Side-chain substitutions in a minibinder against a putative ATP-dependent zinc protease domain

The binder covers a surface of strands and loops on a putative ATP-dependent zinc protease domain-containing protein from Alphaproteobacteria. It is a 67-residue minibinder that meets the target mainly through its second and third helices. All structures and binding effects described here are computed, and none has been measured.

Target sequence: MKKKKTKTTVGWREWVAFPELGVPSINAKIDTGAKTSAIHAYRPRIVTVHEQEFVEFYVHPLQRRKKPEILCRAPLVDKRAVTSSNGQSQNRYVIRTTMVLGGQSKAIELTLTDRDEMSFRVLIGREALRGGFVVDPGRSYCVSGEKSKKGQS

Starting binder sequence: QNLSPEERFARFMKRTRRDLKPGMSFSERAARFTEFGERGVDEGFSEESLTMFYRRLSIFMERAARQ

Predicted structure:
């Protein structure tokens, strides 16, 4: 534990971990224009354990793969019905879980989305970034372990 | 090799642990963990095995973040 906090610089994309979800590494877009973070999730459902509501859902942490399919459970923070672009009603869930980014551990809220944002299964919004991070939009993987390519930044 | 699927997975897990060097940054570990996941899929390990592997890696990442 450090006595004096300094903000960690992150690029516009990073690797993050969600240890309580069993996801040790997943590609994320860093987006200060989004308030709340989101993760692409499959087959969400509510379960109740000891009078507390959780969401169970599946995540695919490898961007180009359907495996592994990780069964996750996290406390439910919010639920709302939304209408998709095809007119169908569906539930949108917000969970709370621990994010690890650049060696910092922080409890955040994640919206479970049923839409693949093409290149990223995770979006990290400004609430998750607040207080611990600054964003350099010209860099990638500043803190997440992608080895720098020699020569070009 | 006369290794059962369980023995192949155990050896894979030992090898990946050995490849995690002291002094690796969070960034380096995350990139390596993605590579390990890709290898595990290519090796054809079961969903149960890959899930257990991922949960073990997640514990490692959580511990590293607390220090």

In helix 2, binder Phe26 rests on the target's Val100 to Gly103 segment, while Ala30 and Thr34 lie against target Trp15. Binder Glu38 and Asp42 form salt bridges with target Arg65. Helix 3 crosses a proline-rich area, where binder Tyr54 contacts target Pro24, Pro61, Pro68 and Ile70. Each step makes substitutions in the running best, initially the starting design, and is compared with it.

Step 1. S58T ranks lower. In helix 3, binder Ser58 hydrogen-bonds to the backbone of target Gly22 and Val23 and touches Pro19, Gly22 and Pro24. Threonine keeps the hydroxyl but loses the Val23 bond and the Pro24 contact. Its added methyl may be awkward in these particular surroundings, and serine stays.

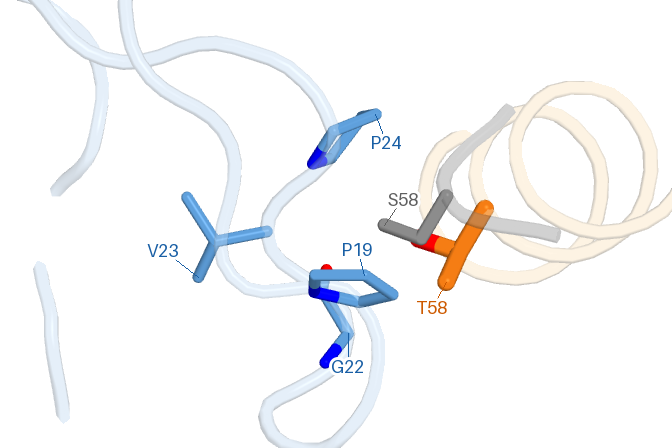
Close-up of S58T with target Pro19, Gly22, Val23 and Pro24, showing the old side chain in gray, the new one in orange and target residues in blue. Only one of the repeated predictions is pictured each time, with dashes for its possible hydrogen bonds; the text counts only contacts that most of the models share.

Step 2. S27T with E38R is predicted to weaken binding greatly, and the binder shifts to a different pose. Thr27 touches target Gly103, whereas serine bonded to the backbone of target Ser144. Arg38 lies against target Trp15 and Gly145, with no salt bridge to Arg65. Placing a positive charge opposite an arginine is a plausible cause, although the two helix 2 changes are not separated. Neither is kept.

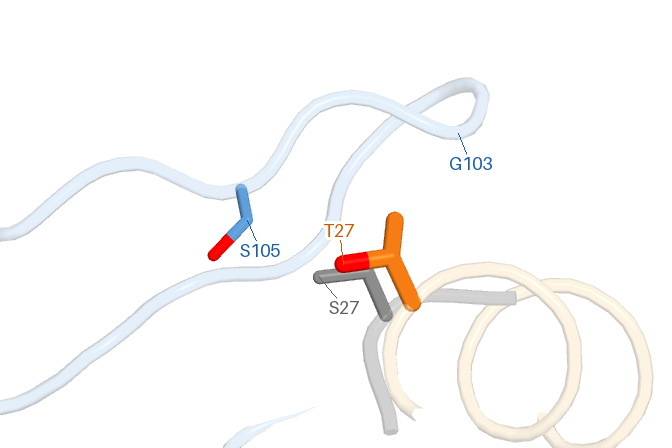
Close-up of S27T, with the two binder models superimposed, beside target Gly103 and Ser105.

Step 3. F26W and R55L together rank far lower, and no reliable pose emerges. Binder Phe26 had covered target Val100 to Gly103 and Ser144, and Arg55 in helix 3 had bonded to the backbone of target Leu71. Tryptophan may be too large for the first site, and leucine has no polar group for the second. Both are dropped.

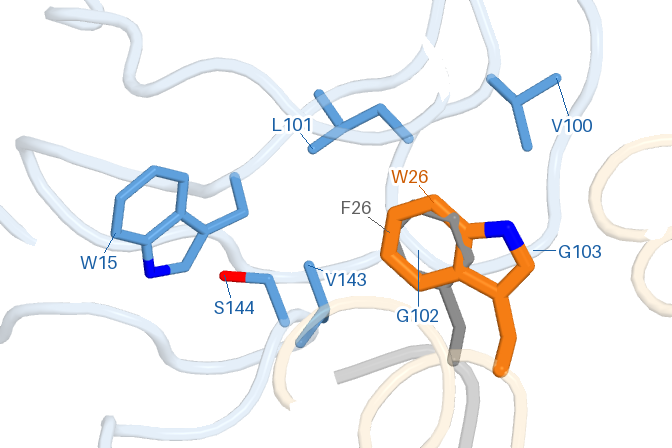
Close-up of F26W with target Trp15, Val100 to Gly103, Val143 and Ser144.

Step 4. T34N is predicted to stabilize the complex and enters the running best. Like threonine, asparagine at this helix 2 position lies against target Trp15. In this model, however, it lacks the hydrogen bond to target Ser25, and binder Met61 loses contact with target Pro24. These contacts do not explain the gain.

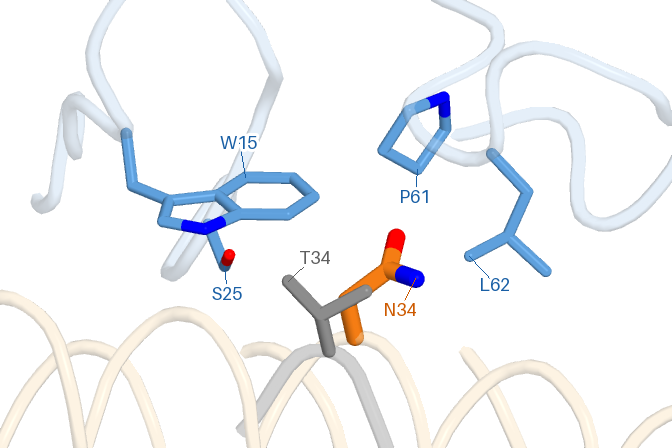
Close-up of T34N with target Trp15, Ser25, Pro61 and Leu62.

Step 5. With N34Y and Q67E, the design is expected to be a much weaker binder. Tyr34 leaves target Trp15 for Pro24, Ser25, Pro61, Leu62 and Pro68, and bonds to the Ser25 backbone. Binder Ala30 also loses Trp15, which suggests that the large ring displaces helix 2. The binder's terminal residue 67 has no lasting target contact in either form. The pair is discarded.

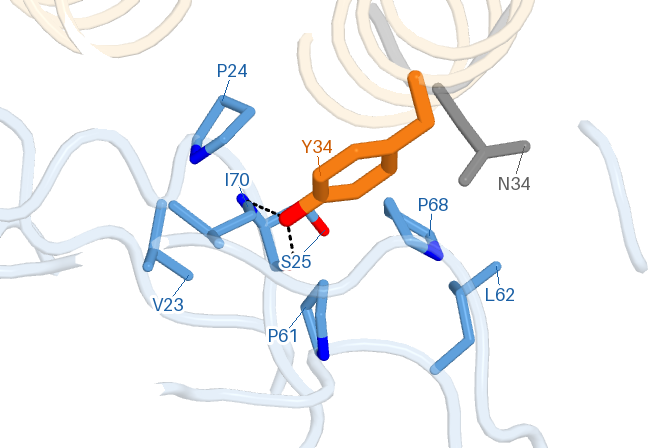
Close-up of N34Y, with the two binder models superimposed, beside target Pro24, Ser25, Pro61, Leu62 and Pro68.

Step 6. V41I with L57V ranks far lower and leaves the binder's placement uncertain. Binder Val41 in helix 2 had rested against target Arg65 and Lys67, and Leu57 in helix 3 against target Pro24. Both replacements are hydrophobic, so shape may matter, as may valine's poorer helix propensity. The cause cannot be assigned, and neither is retained.

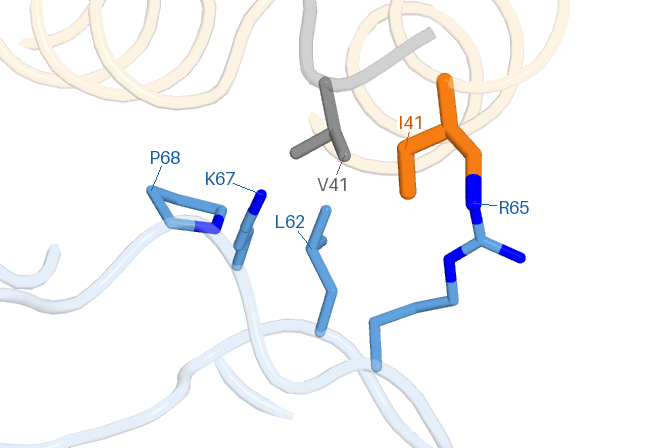
Close-up of V41I with target Leu62, Arg65, Lys67 and Pro68.

Step 7. A31V and L50Q are predicted to destabilize the complex severely, with no dependable binding pose. In the running best, binder Ala31 touches target Trp15 and Leu50 covers target Pro68. Valine adds a branch close to the helix 2 backbone, while glutamine puts a polar amide at a nonpolar helix 3 contact. Either could be responsible, and both are set aside.

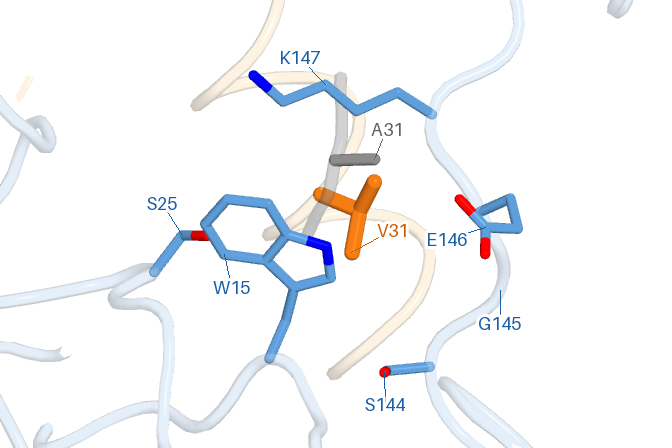
Close-up of A31V with target Trp15, Ser25 and Ser144 to Lys147.

Step 8. The combination of A30H, A31R and E47Q is predicted to strengthen binding. Binder Ala30 had touched target Trp15 and bonded to target Ser25 through its backbone. His30 contacts target Trp15, Val16, Ser25 and Ser144, with hydrogen bonds to Ser25 and the Trp15 backbone. Its ring seems suited to a site that offers both packing and polar partners.

Position 31 trades target Trp15 for Glu146. In helix 3, Gln47 keeps the bond to the backbone of target Glu69 and now rests against that residue, removing a negative charge from beside an acidic side chain. No single substitution can be credited, and all three are carried forward.

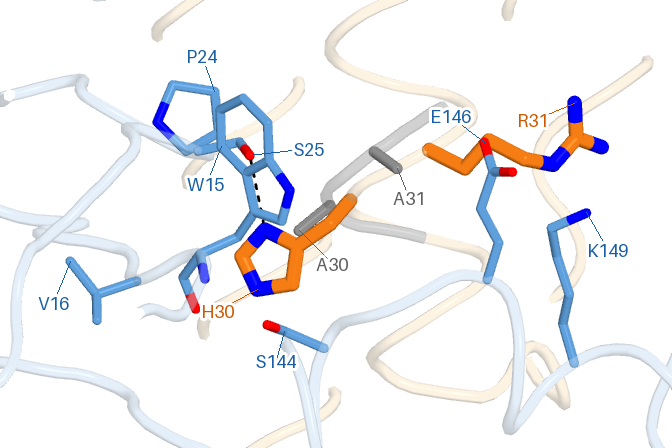
Close-up of A30H and A31R with target Trp15, Val16, Ser25, Ser144 and Glu146.

Step 9. N34M with L57I ranks far lower. In the current running best, binder Asn34 does hydrogen-bond to target Ser25. Met34 touches target Trp15, Ser25 and Leu62 but lacks that bond, and Ile57 only grazes target Pro24, which leucine covered. Binder His30 also loses its bond to the Trp15 backbone, so the polar contacts of helix 2 appear disturbed. Neither change is adopted.

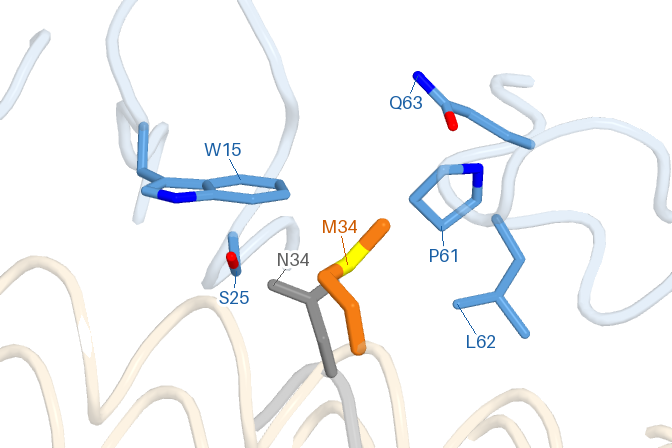
Close-up of N34M with target Trp15, Ser25, Pro61 and Leu62.

Step 10. S58T, now made in the design carrying His30, is predicted to weaken binding sharply. Threonine gains contact with target Pro24 but loses Gly22 and the bond to the Val23 backbone. Binder Ser27 and His30 lose backbone bonds to target Val143 and Trp15, respectively, suggesting that this small change alters how the whole binder sits. Serine remains.

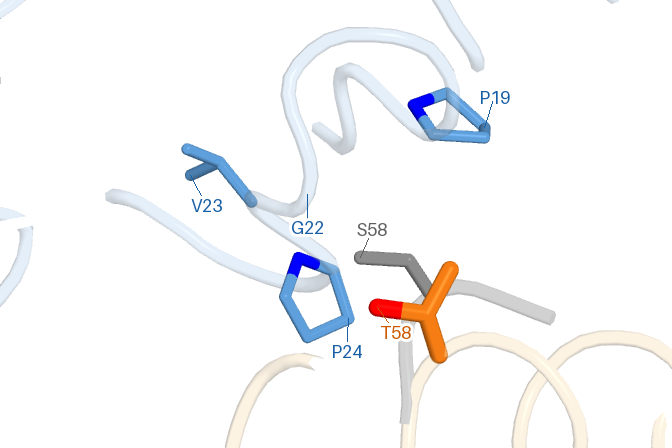
Close-up of S58T with target Pro19, Gly22, Val23 and Pro24.

Step 11. L57M leaves the ranking essentially unchanged. Methionine rests on target Pro24 as leucine does, and binder Glu38 picks up a contact with target Leu62. A flexible nonpolar chain apparently serves this site equally well. The running best keeps leucine.

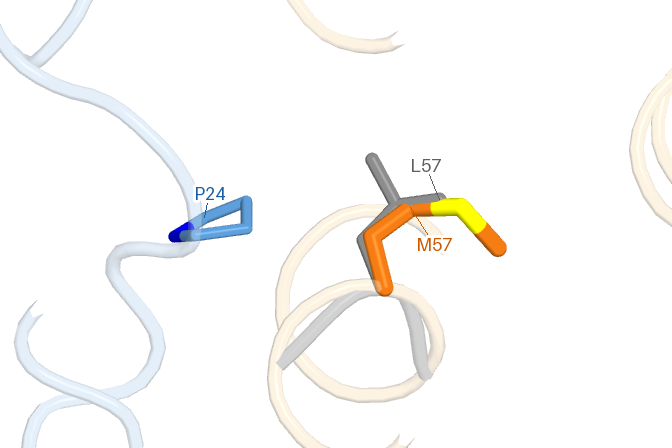
Close-up of L57M with target Pro24.

Step 12. The Q47M variant is expected to be a far weaker binder. Methionine spreads over target Lys67, Pro68 and Glu69 but lacks glutamine's hydrogen bond to the Glu69 backbone. Binder His30 and Arg55 also lose their bonds to the target backbone. Broader nonpolar contact seems a poor replacement for a polar anchor here, and Gln47 is retained.

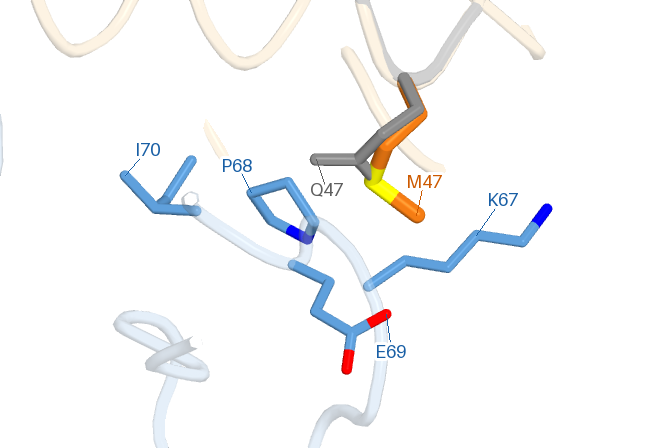
Close-up of Q47M with target Lys67, Pro68, Glu69 and Ile70.

Step 13. F33I, Q47S and A65N together rank much lower. Ile33 in helix 2 keeps phenylalanine's contacts with target Pro24 and Ser25. Ser47 hardly reaches target Glu69 and loses the backbone bond, presumably because it is too short. Asn65 in helix 3 gives up alanine's contact with target Val100 and only brushes Gly103 and Ser105. The loss cannot be divided among the three, and none is kept.

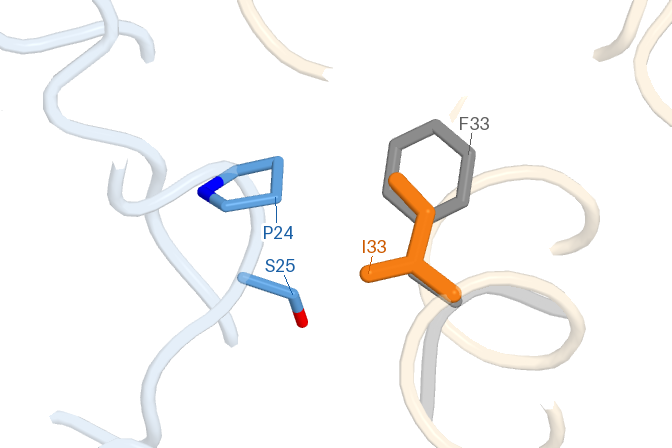
Close-up of F33I with target Pro24 and Ser25.

Step 14. H30R, L57F and E62K are predicted to destabilize the complex markedly. Arg30 still touches target Trp15 and gains a salt bridge with Glu146 and a bond to the Ser144 backbone, but it gives up histidine's bonds to Trp15 and Ser25. Phe57 stays on target Pro24, while Lys62 in helix 3 loses glutamate's contact with target Pro19. The new salt bridge does not rescue the set, which is discarded.

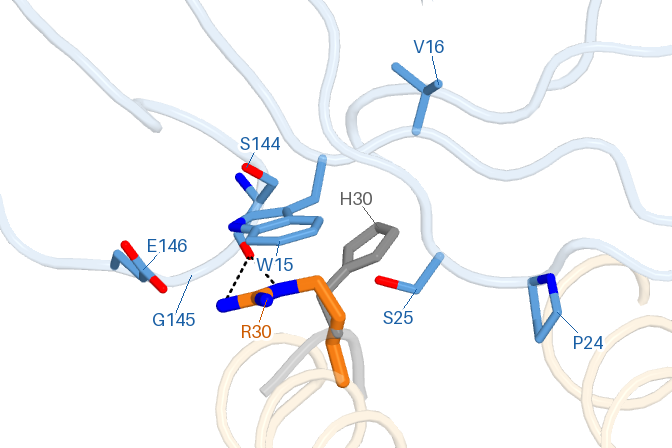
Close-up of H30R with target Trp15, Val16, Ser25, Ser144 and Glu146.

Step 15. E38A ranks far lower. Binder Glu38 forms a salt bridge with target Arg65, whereas alanine makes only marginal contact with Arg65 and Leu62. Because this is a single substitution, it supports the inference that the charge pair matters, as the arginine in step 2 suggested. Glutamate stays.

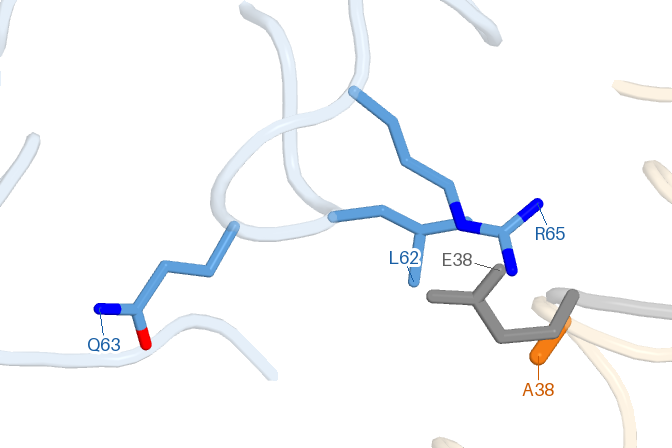
Close-up of E38A with target Leu62, Gln63 and Arg65.

Step 16. L50Q alone is predicted to weaken binding greatly, and the binder has no well-defined pose. Leucine's nonpolar contact with the ring of target Pro68 therefore appears important, and an amide of similar size does not replace it. This substitution could also account for the outcome of step 7. Leu50 is kept.

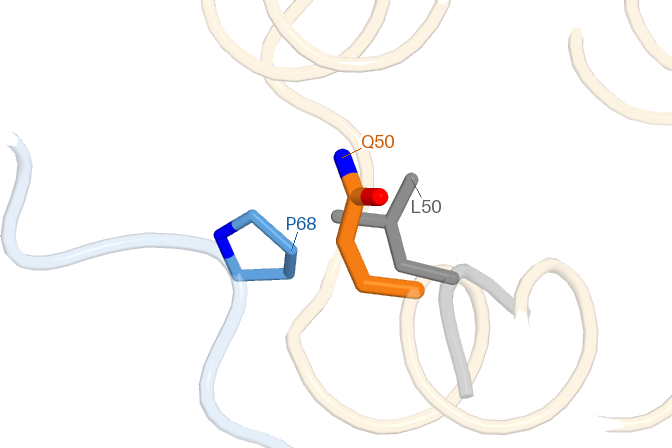
Close-up of L50Q with target Pro68.

Step 17. L57M with S58T ranks higher and becomes the running best. Met57 makes only light contact with target Pro24, where leucine had rested. Thr58 covers target Pro19, Gly22 and Pro24, and bonds to the backbone of Gly22 in place of Val23. Binder Phe26 gains target Trp15, Leu101 and Gly102 while losing Gly103.

In this same background, L57M alone is neutral and S58T alone ranks far lower, so the benefit belongs to the pair. Flexible methionine may yield room at target Pro24 for threonine's methyl group.

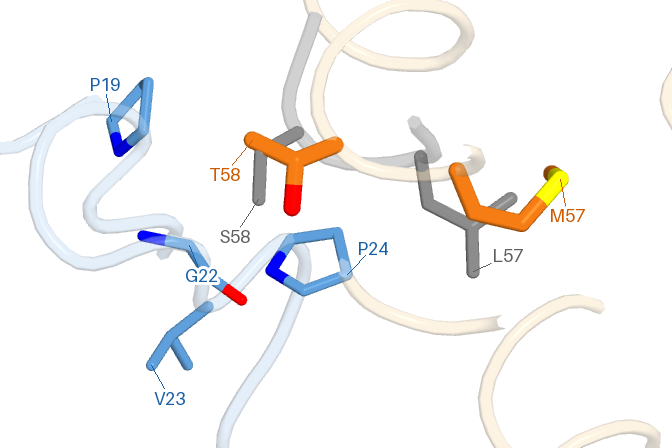
Close-up of S58T and L57M with target Pro19, Gly22, Val23 and Pro24.

The best design overall is that of step 17, which carries A30H, A31R, T34N, E47Q, L57M and S58T. It ranks far higher than the starting design, and its interface is modelled with confidence.

Final binder sequence: QNLSPEERFARFMKRTRRDLKPGMSFSERHRRFNEFGERGVDEGFSQESLTMFYRRMTIFMERAARQ

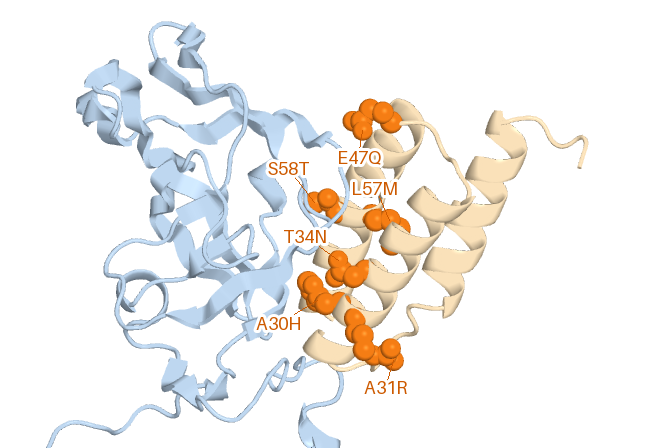
The final complex, with the target in pale blue, the binder in pale orange and the side chains that differ from the start as orange spheres.

For this target, the predictions favor nonpolar cover of the prolines, held by well-placed polar anchors. The clearest preferences, supported by single substitutions, are leucine at binder position 50 against target Pro68, glutamate at 38 opposite target Arg65, and a residue at 47, such as glutamine, that can hydrogen-bond to the target Glu69 backbone. Beside target Trp15 and Ser25, they favor a compact polar asparagine at 34 and histidine at 30, the latter in company with Arg31 and Gln47. At the target loop from Gly22 to Pro24, they favor a small hydroxyl side chain at 58, with threonine preferred only when paired with Met57. Binder Phe26, Asp42 and Tyr54 also remain at the interface, although none is varied alone.

The predictions disfavor removing the acid at 38, making 50 polar, or trading the hydrogen bond at 47 for nonpolar contact. Large side chains at 34, tryptophan at 26, and valine, isoleucine or phenylalanine at 57 also fare poorly, though only in combinations that leave their own effects uncertain.